Fitting an antibody to a cupin surface

Oily and charged groups make conflicting demands on a binder: the first favor shelter from water, while the second resist burial without a partner. This site, on a cupin from Actinomycetes, presented both to an antibody Fv. All the structures and binding effects described here were computed, and none was measured.

Target sequence: MFTYAFFVPAGVWDPPHHHCADVHLIVLSGELRLGIGEEFTPSAAETFPSGRFLHVPAGRAHFDGAEVDTVLIGTAVGPWSTEYVSSAWAEGG

Starting antibody: VH: QVQLQQSGAELVKPGASVKISCKASGYTFPKDRMNWVKQRPGKGLEWIGQIRPYNGKTNYNGKFKGKATLTADKSSSTAYMQFSSLTSEDSAVYFCARRLAKSPNALEYWGQGTTLTVSS VL: DIQMTQTTSSLSASLGDRVSISCRASQDIGRFLNWYQQKPDGTVKLLIHYNGTLVSGVPSRFSGSGFGTDYSLTITNLEQEDIATYFCQQAYDLPWTFGAGTKLEIK

Here is the predicted structure of the unmutated complex.
């Protein structure tokens, strides 16, 4: 298990992707926008203000971003990976 | 460099069907979605839908469900759009377009367009 | 569906001018707005995504601004090659929708 801090600059978004491990986050400052699914639909993003906790299960496709500078503190267990939905048939053959 | 080469102009009668092709080169075709857009004079642009070539999954604008069918052939790097039961309202220029990876709701590369004329 | 309105259908300007093309969304779409250029030969290219981010290779005389419901594309030092029709497109909610376009002509 490891703990990390992550900075999301205002105006930065990450398109639909998923991770191989569960993600547990708290919004330390700012405001995180996060939506579930393989379609990039910002209209469906939920807003997580400072002090909110969220959990993204392993394998759950999501997209996220911020319109104000945002700092996250998170924990994860084991190896970390990010796989973008647009490359879903990927690699290993 | 990315190129999208569409099939030539089509002149068809009402009630017929037509299949428009879009051959992609310069990237790994199955890895990215292909979009289709309709343009009628004075009416702007309308998003028809998209297809994921690697598995054939589609997402349609509800306006075009039942009118357009999107398919793809990975071995030839070609996307297809088929219309059935054509009417004069289907007369338009049709584009295929590949999205911008980091802004996936934007269409970065466009084919040259295919003019479809439905004439009685 | 989110409606995108470009109330000006055509616009005339002189070489070297500064012009702005307006686009209005029927609801708040934040910064999720793209701009496209269609040349007279029918060729379409993406100019700007995410409201103000220029696509690689697009001249810096193009810029996008706005937020919420009101957006504009600004072209400075207008050149002959800028003769085209310009479309806005919202990237906020499905289905993706476009404005009807603004045709730019050089006097």
């Amino acid at each position: 298990m490891f703990t990390y801090a992550f900075f999301v600059p205002a105006g930065v978004w990450d398109p639909p992707h998923h991770h191989c491990a569960d993600v547990h986050l708290i919004v330390l400052s700012g405001e995180l926008r996060l939506g579930i699914g393989e379609e990039f639909t910002p209209s469906a993003a939920e807003t997580f203000p400072s002090g909110r906790f969220l959990h993204v299960p392993a394998g759950r496709a999501h997209f996220d971003g911020a319109e104000v500078d945002t700092v996250l503190i998170g924990t994860a267990v084991g190896p970390w990976s990010t796989e973008y939905v647009s490359s879903a048939w990927a690699e290993g053959g | 460099q990315v190129q999208l080469q569409q099939s030539g102009a089509e002149l068809v009668k009402p009630g017929a069907s037509v299949k428009i092709s879009c051959k992609a080169s310069g990237y790994t075709f199955p890895k990215d979605r292909m979009n289709w857009v309709k343009q009628r004079p004075g009416k702007g642009l309308e998003w028809i839908g998209q297809i994921r070539p690697y598995n054939g999954k589609t997402n349609y604008n509800g306006k075009f469900k039942g009118k357009a069918t999107l398919t793809a052939d990975k071995s030839s790097s070609t996307a297809y759009m088929q219309f059935s039961s054509l009417t004069s309202e289907d007369s338009a220029v049709y584009f295929c377009a590949r999205r911008l990876a980091k802004s996936p709701n934007a269409l970065e590369y466009w084919g040259q367009g295919t003019t479809l004329t439905v004439s009685s | 569906d989110i409606q995108m309105t470009q109330t000006t259908s055509s616009l005339s300007a002189s070489l070297g001018d500064r012009v702005s093309i307006s686009c209005r969304a029927s609801q708040d779409i934040g910064r999720f707005l793209n701009w496209y250029q269609q040349k007279p030969d029918g060729t379409v290219k993406l100019l700007i995504h995410y409201n103000g981010t220029l696509v690689s290779g697009v001249p810096s005389r193009f810029s996008g601004s706005g937020f919420g419901t009101d957006y504009s594309l600004t072209i400075t030092n207008l050149e002959q090659e800028d003769i085209a029709t310009y479309f806005c497109q919202q990237a906020y909610d499905l289905p993706w929708t476009f404005g009807a376009g603004t045709k730019l002509e050089i006097k």

HC and LC mark the antibody's heavy and light chains, each numbered sequentially, and residues with neither label belong to the target. Each candidate was built on the baseline, the best design up to that point, and compared with it.

1. Adding HC Asp32Asn + LC Phe32Val + LC Tyr92Phe was predicted to make binding much weaker. In the baseline, LC Phe32 in CDR-L1 had rested against Trp13, Phe40 and Pro42, and LC Tyr92 in CDR-L3 against Pro42 and Ser43. HC Asp32 had no stable contact. Shrinking the first ring to valine may have left a gap, but the candidate could not be placed reliably, and no single mutation could be blamed.

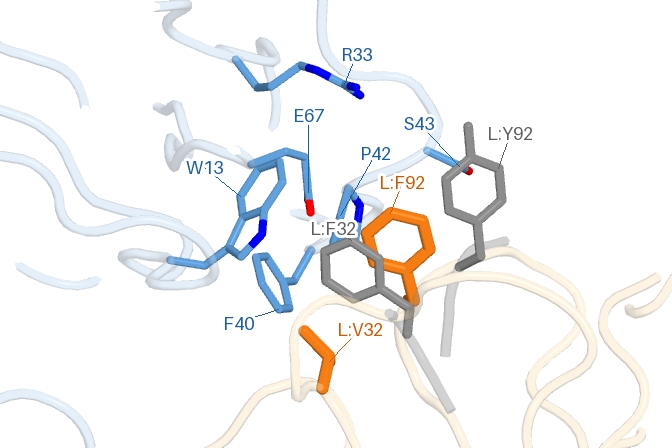
LC Tyr92Phe and LC Phe32Val near Trp13, Phe40, Pro42 and Ser43, with old side chains gray, new ones orange and target residues blue. Each close-up shows one of several predicted models, with close polar atoms joined by dashes; the text counts only contacts that most of the models share.

2. With HC Asp32Gln + LC Ala91Val + LC Trp96Asp, predicted affinity fell. The glutamine, in CDR-H1, only grazed Ala88, and the valine, in CDR-L3, only brushed Phe40 and Pro42. The aspartate lost the tryptophan's faint contact with Phe40 and Thr41. Replacing a large ring with an unpartnered charge was one plausible cost.

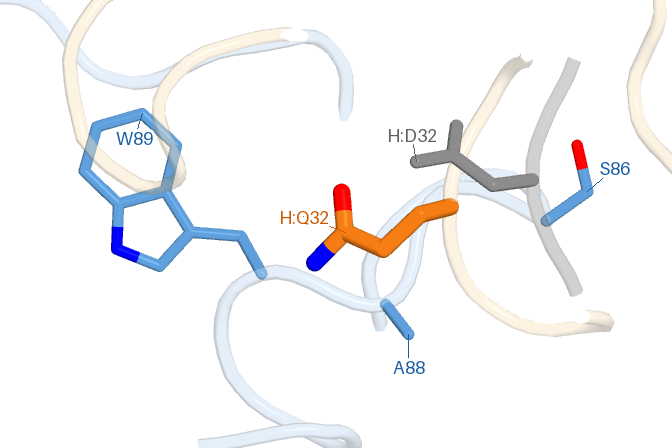
HC Asp32Gln with target Ser86, Ala88 and Trp89.

3. The HC Lys31Leu + HC Asn105Ile + LC Tyr50Leu variant was modelled as a far weaker binder than the baseline. HC Leu31 gained contacts with Ser86 and Ser87, but isoleucine in CDR-H3 lost the asparagine's hydrogen bond to the Phe40 backbone. In CDR-L2, leucine lost all of the tyrosine's contacts with Gly11, Trp13 and Glu67, and the antibody shifted. Neither replacement side chain could hydrogen-bond, which probably mattered.

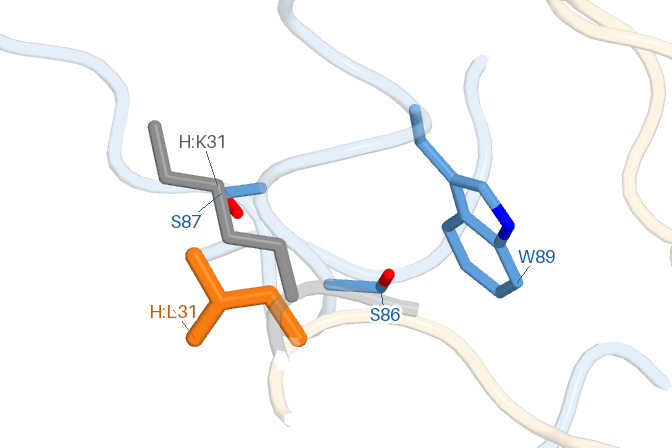
HC Lys31Leu with target Ser86, Ser87 and Trp89.

4. Introducing LC Gly30Arg + LC Phe32Trp + LC Leu94Trp was expected to tighten binding. The arginine took over a salt bridge to Glu67 from LC Arg31, despite lying near the target's like-charged Arg33. LC Trp32 met Trp13, Phe40 and Pro42 with a broader ring, and LC Trp94 added a hydrogen bond to Thr41. Together these apparently outweighed the loosening of LC Tyr50 from Trp13 and Glu67. This candidate became the baseline.

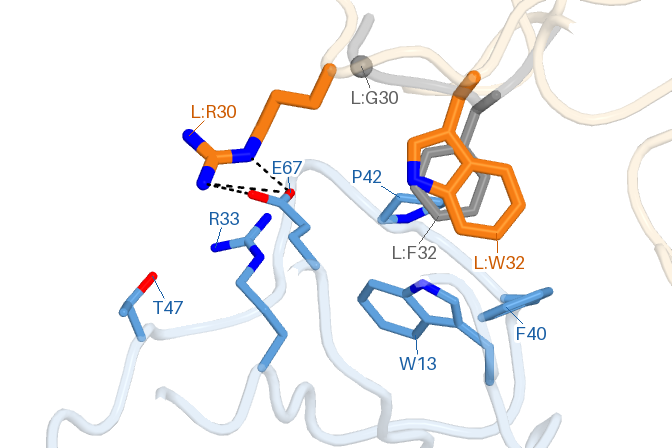
LC Phe32Trp and LC Gly30Arg with target Trp13, Arg33, Phe40, Pro42 and Glu67.

5. When the binder was modified through HC Asn105Ser, its computed affinity dropped. Asparagine had both lain against Phe40 and hydrogen-bonded to its backbone. Serine did neither, presumably because it was too short.

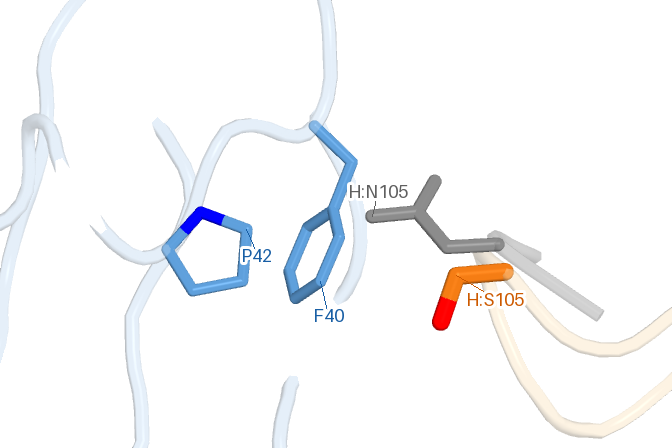
HC Asn105Ser with target Phe40 and Pro42.

6. The HC Asn105Ile + LC Tyr92Leu candidate was predicted to bind far more weakly than the baseline. Isoleucine touched Phe40 and Pro42 but again lacked the hydrogen bond. Leucine stayed against Pro42 and Ser43, yet kept only one of two hydrogen bonds to Ser43. Nonpolar contact alone seemed insufficient, though either mutation could have dominated.

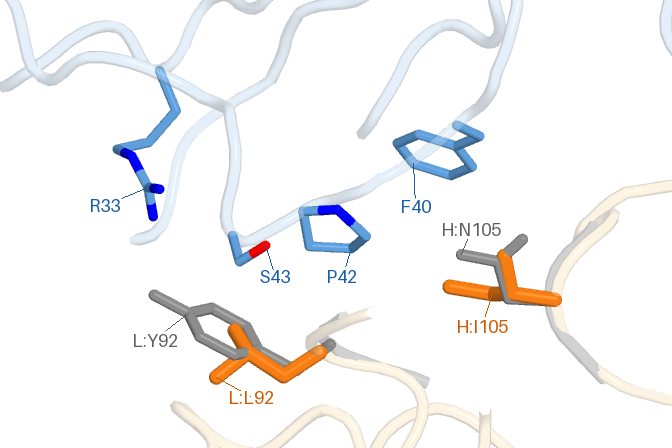
LC Tyr92Leu and HC Asn105Ile with target Phe40, Pro42 and Ser43.

7. Adding HC Asn105Arg was expected to weaken binding sharply. Arginine preserved the bond to the Phe40 backbone and also reached Pro42, so that bond alone was not enough. Elsewhere, HC Pro104 left Phe40, HC Arg52 lost its salt bridge to Glu38, and HC Arg99 lost its bond to Ser86. The long, charged side chain may have disturbed its surroundings.

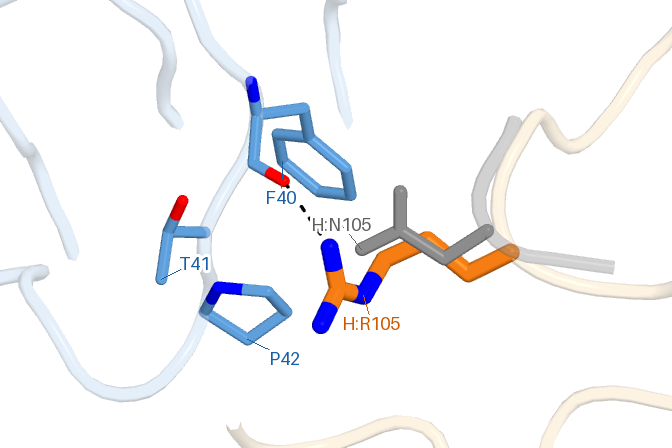
HC Asn105Arg with target Phe40, Thr41 and Pro42.

8. With LC Tyr92Leu alone, modelled affinity fell steeply. Leucine again touched Pro42 and Ser43 while losing one hydrogen bond to Ser43. LC Trp94 also lost its bond to Thr41, and LC Arg30 no longer rested on target Arg33. Since the lost Ser43 bond had come from the antibody's backbone, the tyrosine probably helped hold CDR-L3 in position.

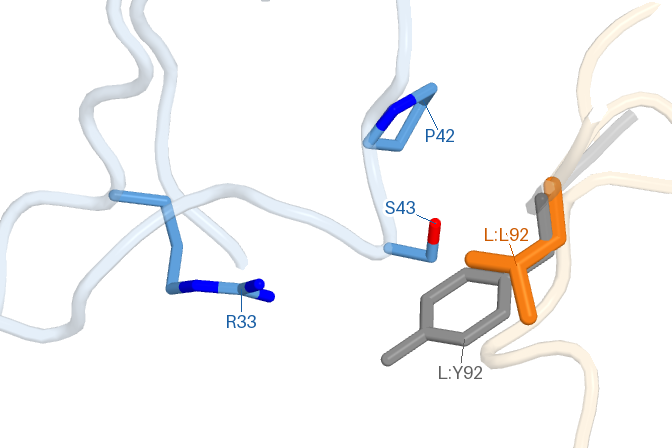
LC Tyr92Leu with target Arg33, Pro42 and Ser43.

9. The HC Arg33Trp variant was about equal to the baseline in predicted binding. This CDR-H1 arginine had formed a salt bridge with Glu39 and a hydrogen bond to the Glu38 backbone. Tryptophan instead lay against Glu39 and Trp89, while HC Arg52 traded its Glu39 bridge for contact with Val85. New packing seemed to offset the lost charge pairs, and the baseline stood.

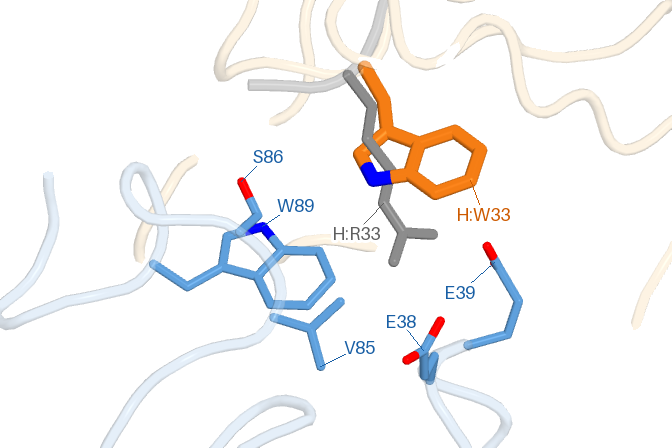
HC Arg33Trp with target Glu38, Glu39 and Trp89.

10. Introducing HC Arg33Tyr + HC Pro104Met was predicted to strengthen binding. Tyrosine gave up the arginine's polar contacts and settled against Trp89. In CDR-H3, proline had touched Phe40 and Trp89, whereas methionine reached Phe40 and Trp13, rings well suited to its flexible, nonpolar chain. HC Asp32 also gained a hydrogen bond to Ser86. Neither mutation was tested alone, and both were carried forward.

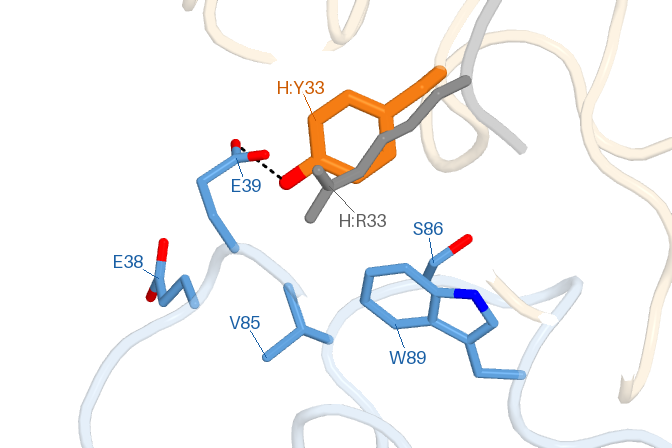
HC Arg33Tyr with target Glu38, Glu39 and Trp89.

11. After HC Arg52Lys, computed affinity held steady. This CDR-H2 lysine kept the positive charge and the hydrogen bond to the Val85 backbone, losing only the packing against Val85, which apparently counted for little. Arginine was retained.

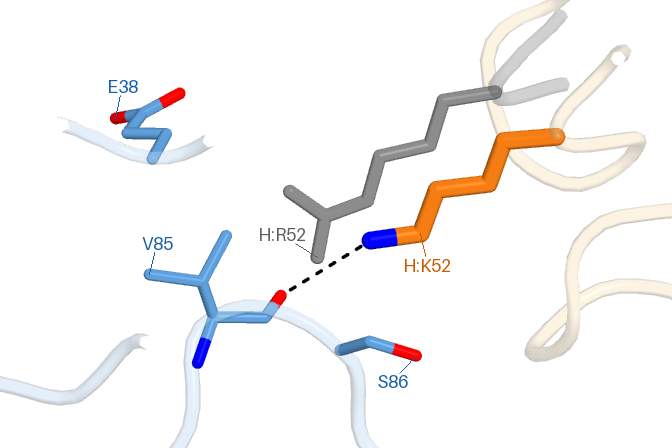
HC Arg52Lys with target Glu38, Val85 and Ser86.

12. The HC Arg52Lys + LC Trp94Gln variant was likewise expected to bind about as well as the baseline. Lysine now only skimmed Val85, glutamine lost the tryptophan's hold on Thr41, and HC Tyr33 left Trp89. The contacts did not explain why these losses cost so little. Neither mutation was kept.

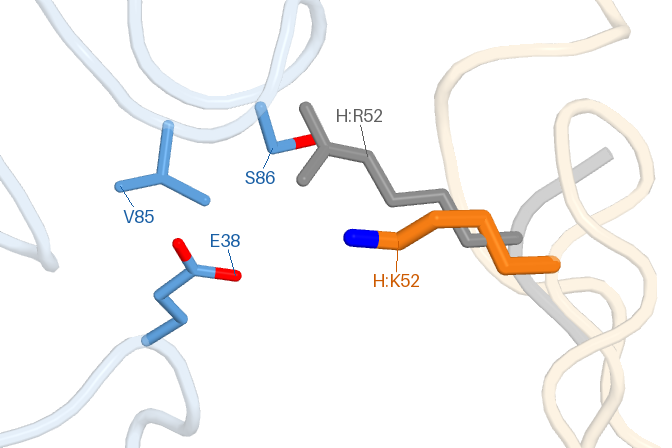
HC Arg52Lys in the double mutant, with target Glu38, Val85 and Ser86.

13. Adding HC Met104Pro + LC Arg30Gly + LC Trp32Phe, all reversions to starting residues, was predicted to make binding much weaker. Proline touched Pro15, Phe40 and Trp89 but not Trp13. Glycine lost the Glu67 bridge, although LC Arg31 recovered it, and phenylalanine met the same three residues as tryptophan had. Thinner coverage of Trp13 and its neighbors was a possible cause, but the three effects could not be separated.

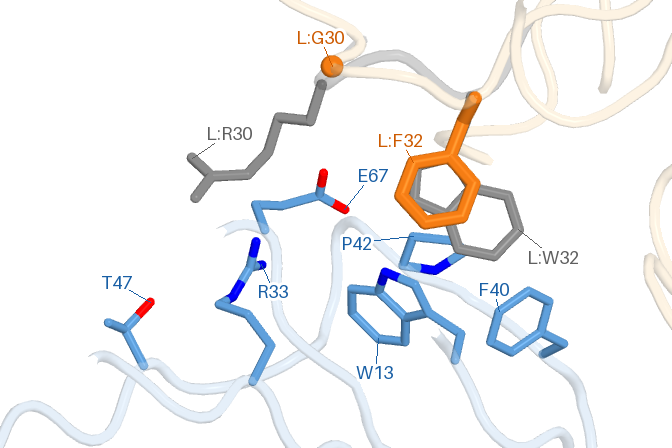
LC Trp32Phe and LC Arg30Gly with target Trp13, Arg33, Phe40, Pro42 and Glu67.

14. With HC Pro30Gln, predicted affinity rose. This CDR-H1 proline had made no stable contact, and glutamine merely grazed Trp89 and Gly93. However, the antibody shifted: HC Arg52 regained its Glu39 bridge, and both it and HC Tyr54 came against Trp89, while contacts with Val85, Ser86 and Ser87 were lost. The benefit was probably indirect, perhaps from freeing a backbone that proline had constrained. This became the baseline.

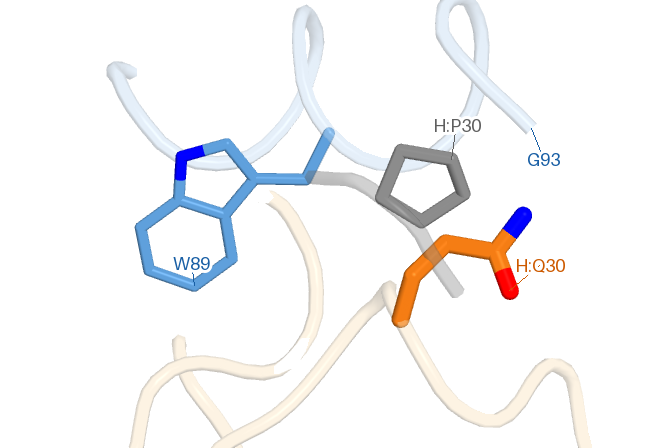
HC Pro30Gln with target Trp89 and Gly93.

15. The LC Tyr50Arg variant was modelled as a weaker binder than the baseline. Tyrosine had covered Gly11 and hydrogen-bonded to Trp13. Arginine bonded only to the Gly11 backbone and formed no bridge with Glu67. The antibody shifted again, undoing the new Glu39 and Trp89 contacts of CDR-H2. A flat ring with a polar tip seemed better suited here.

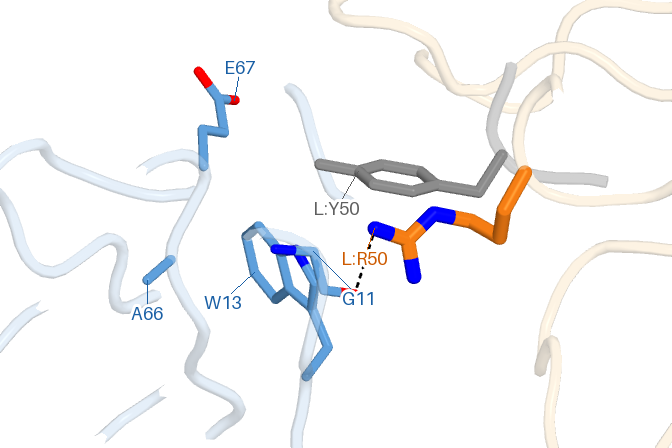
LC Tyr50Arg with target Gly11, Trp13 and Glu67.

The best design overall was candidate 14, carrying HC Pro30Gln + HC Arg33Tyr + HC Pro104Met + LC Gly30Arg + LC Phe32Trp + LC Leu94Trp. It had a confidently modelled interface and was predicted to bind far better than the starting antibody.

Final antibody: VH: QVQLQQSGAELVKPGASVKISCKASGYTFQKDYMNWVKQRPGKGLEWIGQIRPYNGKTNYNGKFKGKATLTADKSSSTAYMQFSSLTSEDSAVYFCARRLAKSMNALEYWGQGTTLTVSS VL: DIQMTQTTSSLSASLGDRVSISCRASQDIRRWLNWYQQKPDGTVKLLIHYNGTLVSGVPSRFSGSGFGTDYSLTITNLEQEDIATYFCQQAYDWPWTFGAGTKLEIK

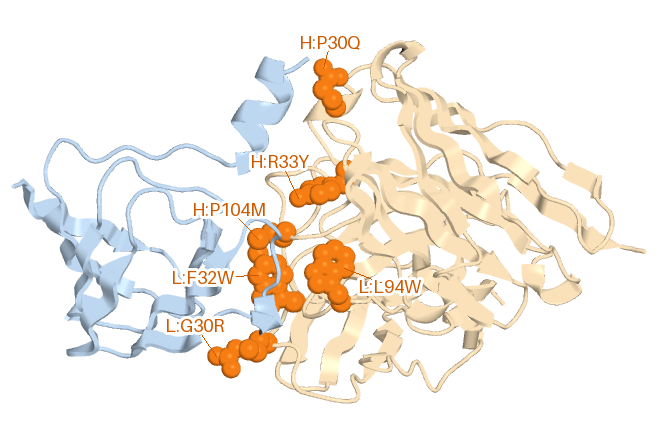
The final complex, with the target pale blue, the antibody pale orange and side chains changed from the start shown as orange spheres.

For this target, the predictions favored broad nonpolar coverage with well-placed polar bonds. LC Trp32 and HC Met104 covered the patch around Trp13, while HC Tyr33 and HC Tyr54 met Trp89. Positive side chains paired with the acids, HC Arg52 and HC Arg99 with Glu39 and LC Arg30 with Glu67. The clearest preferences, each supported by single mutations, were for a compact amide at HC 105 beside the Phe40 backbone, tyrosine at LC 92 against Pro42 and Ser43, and tyrosine at LC 50 over Gly11. HC 33, HC 52 and LC 94 appeared more tolerant. The predictions argued against proline at HC 30, shortening HC Asn105 or enlarging it to arginine, and trading either light-chain tyrosine for a non-aromatic side chain.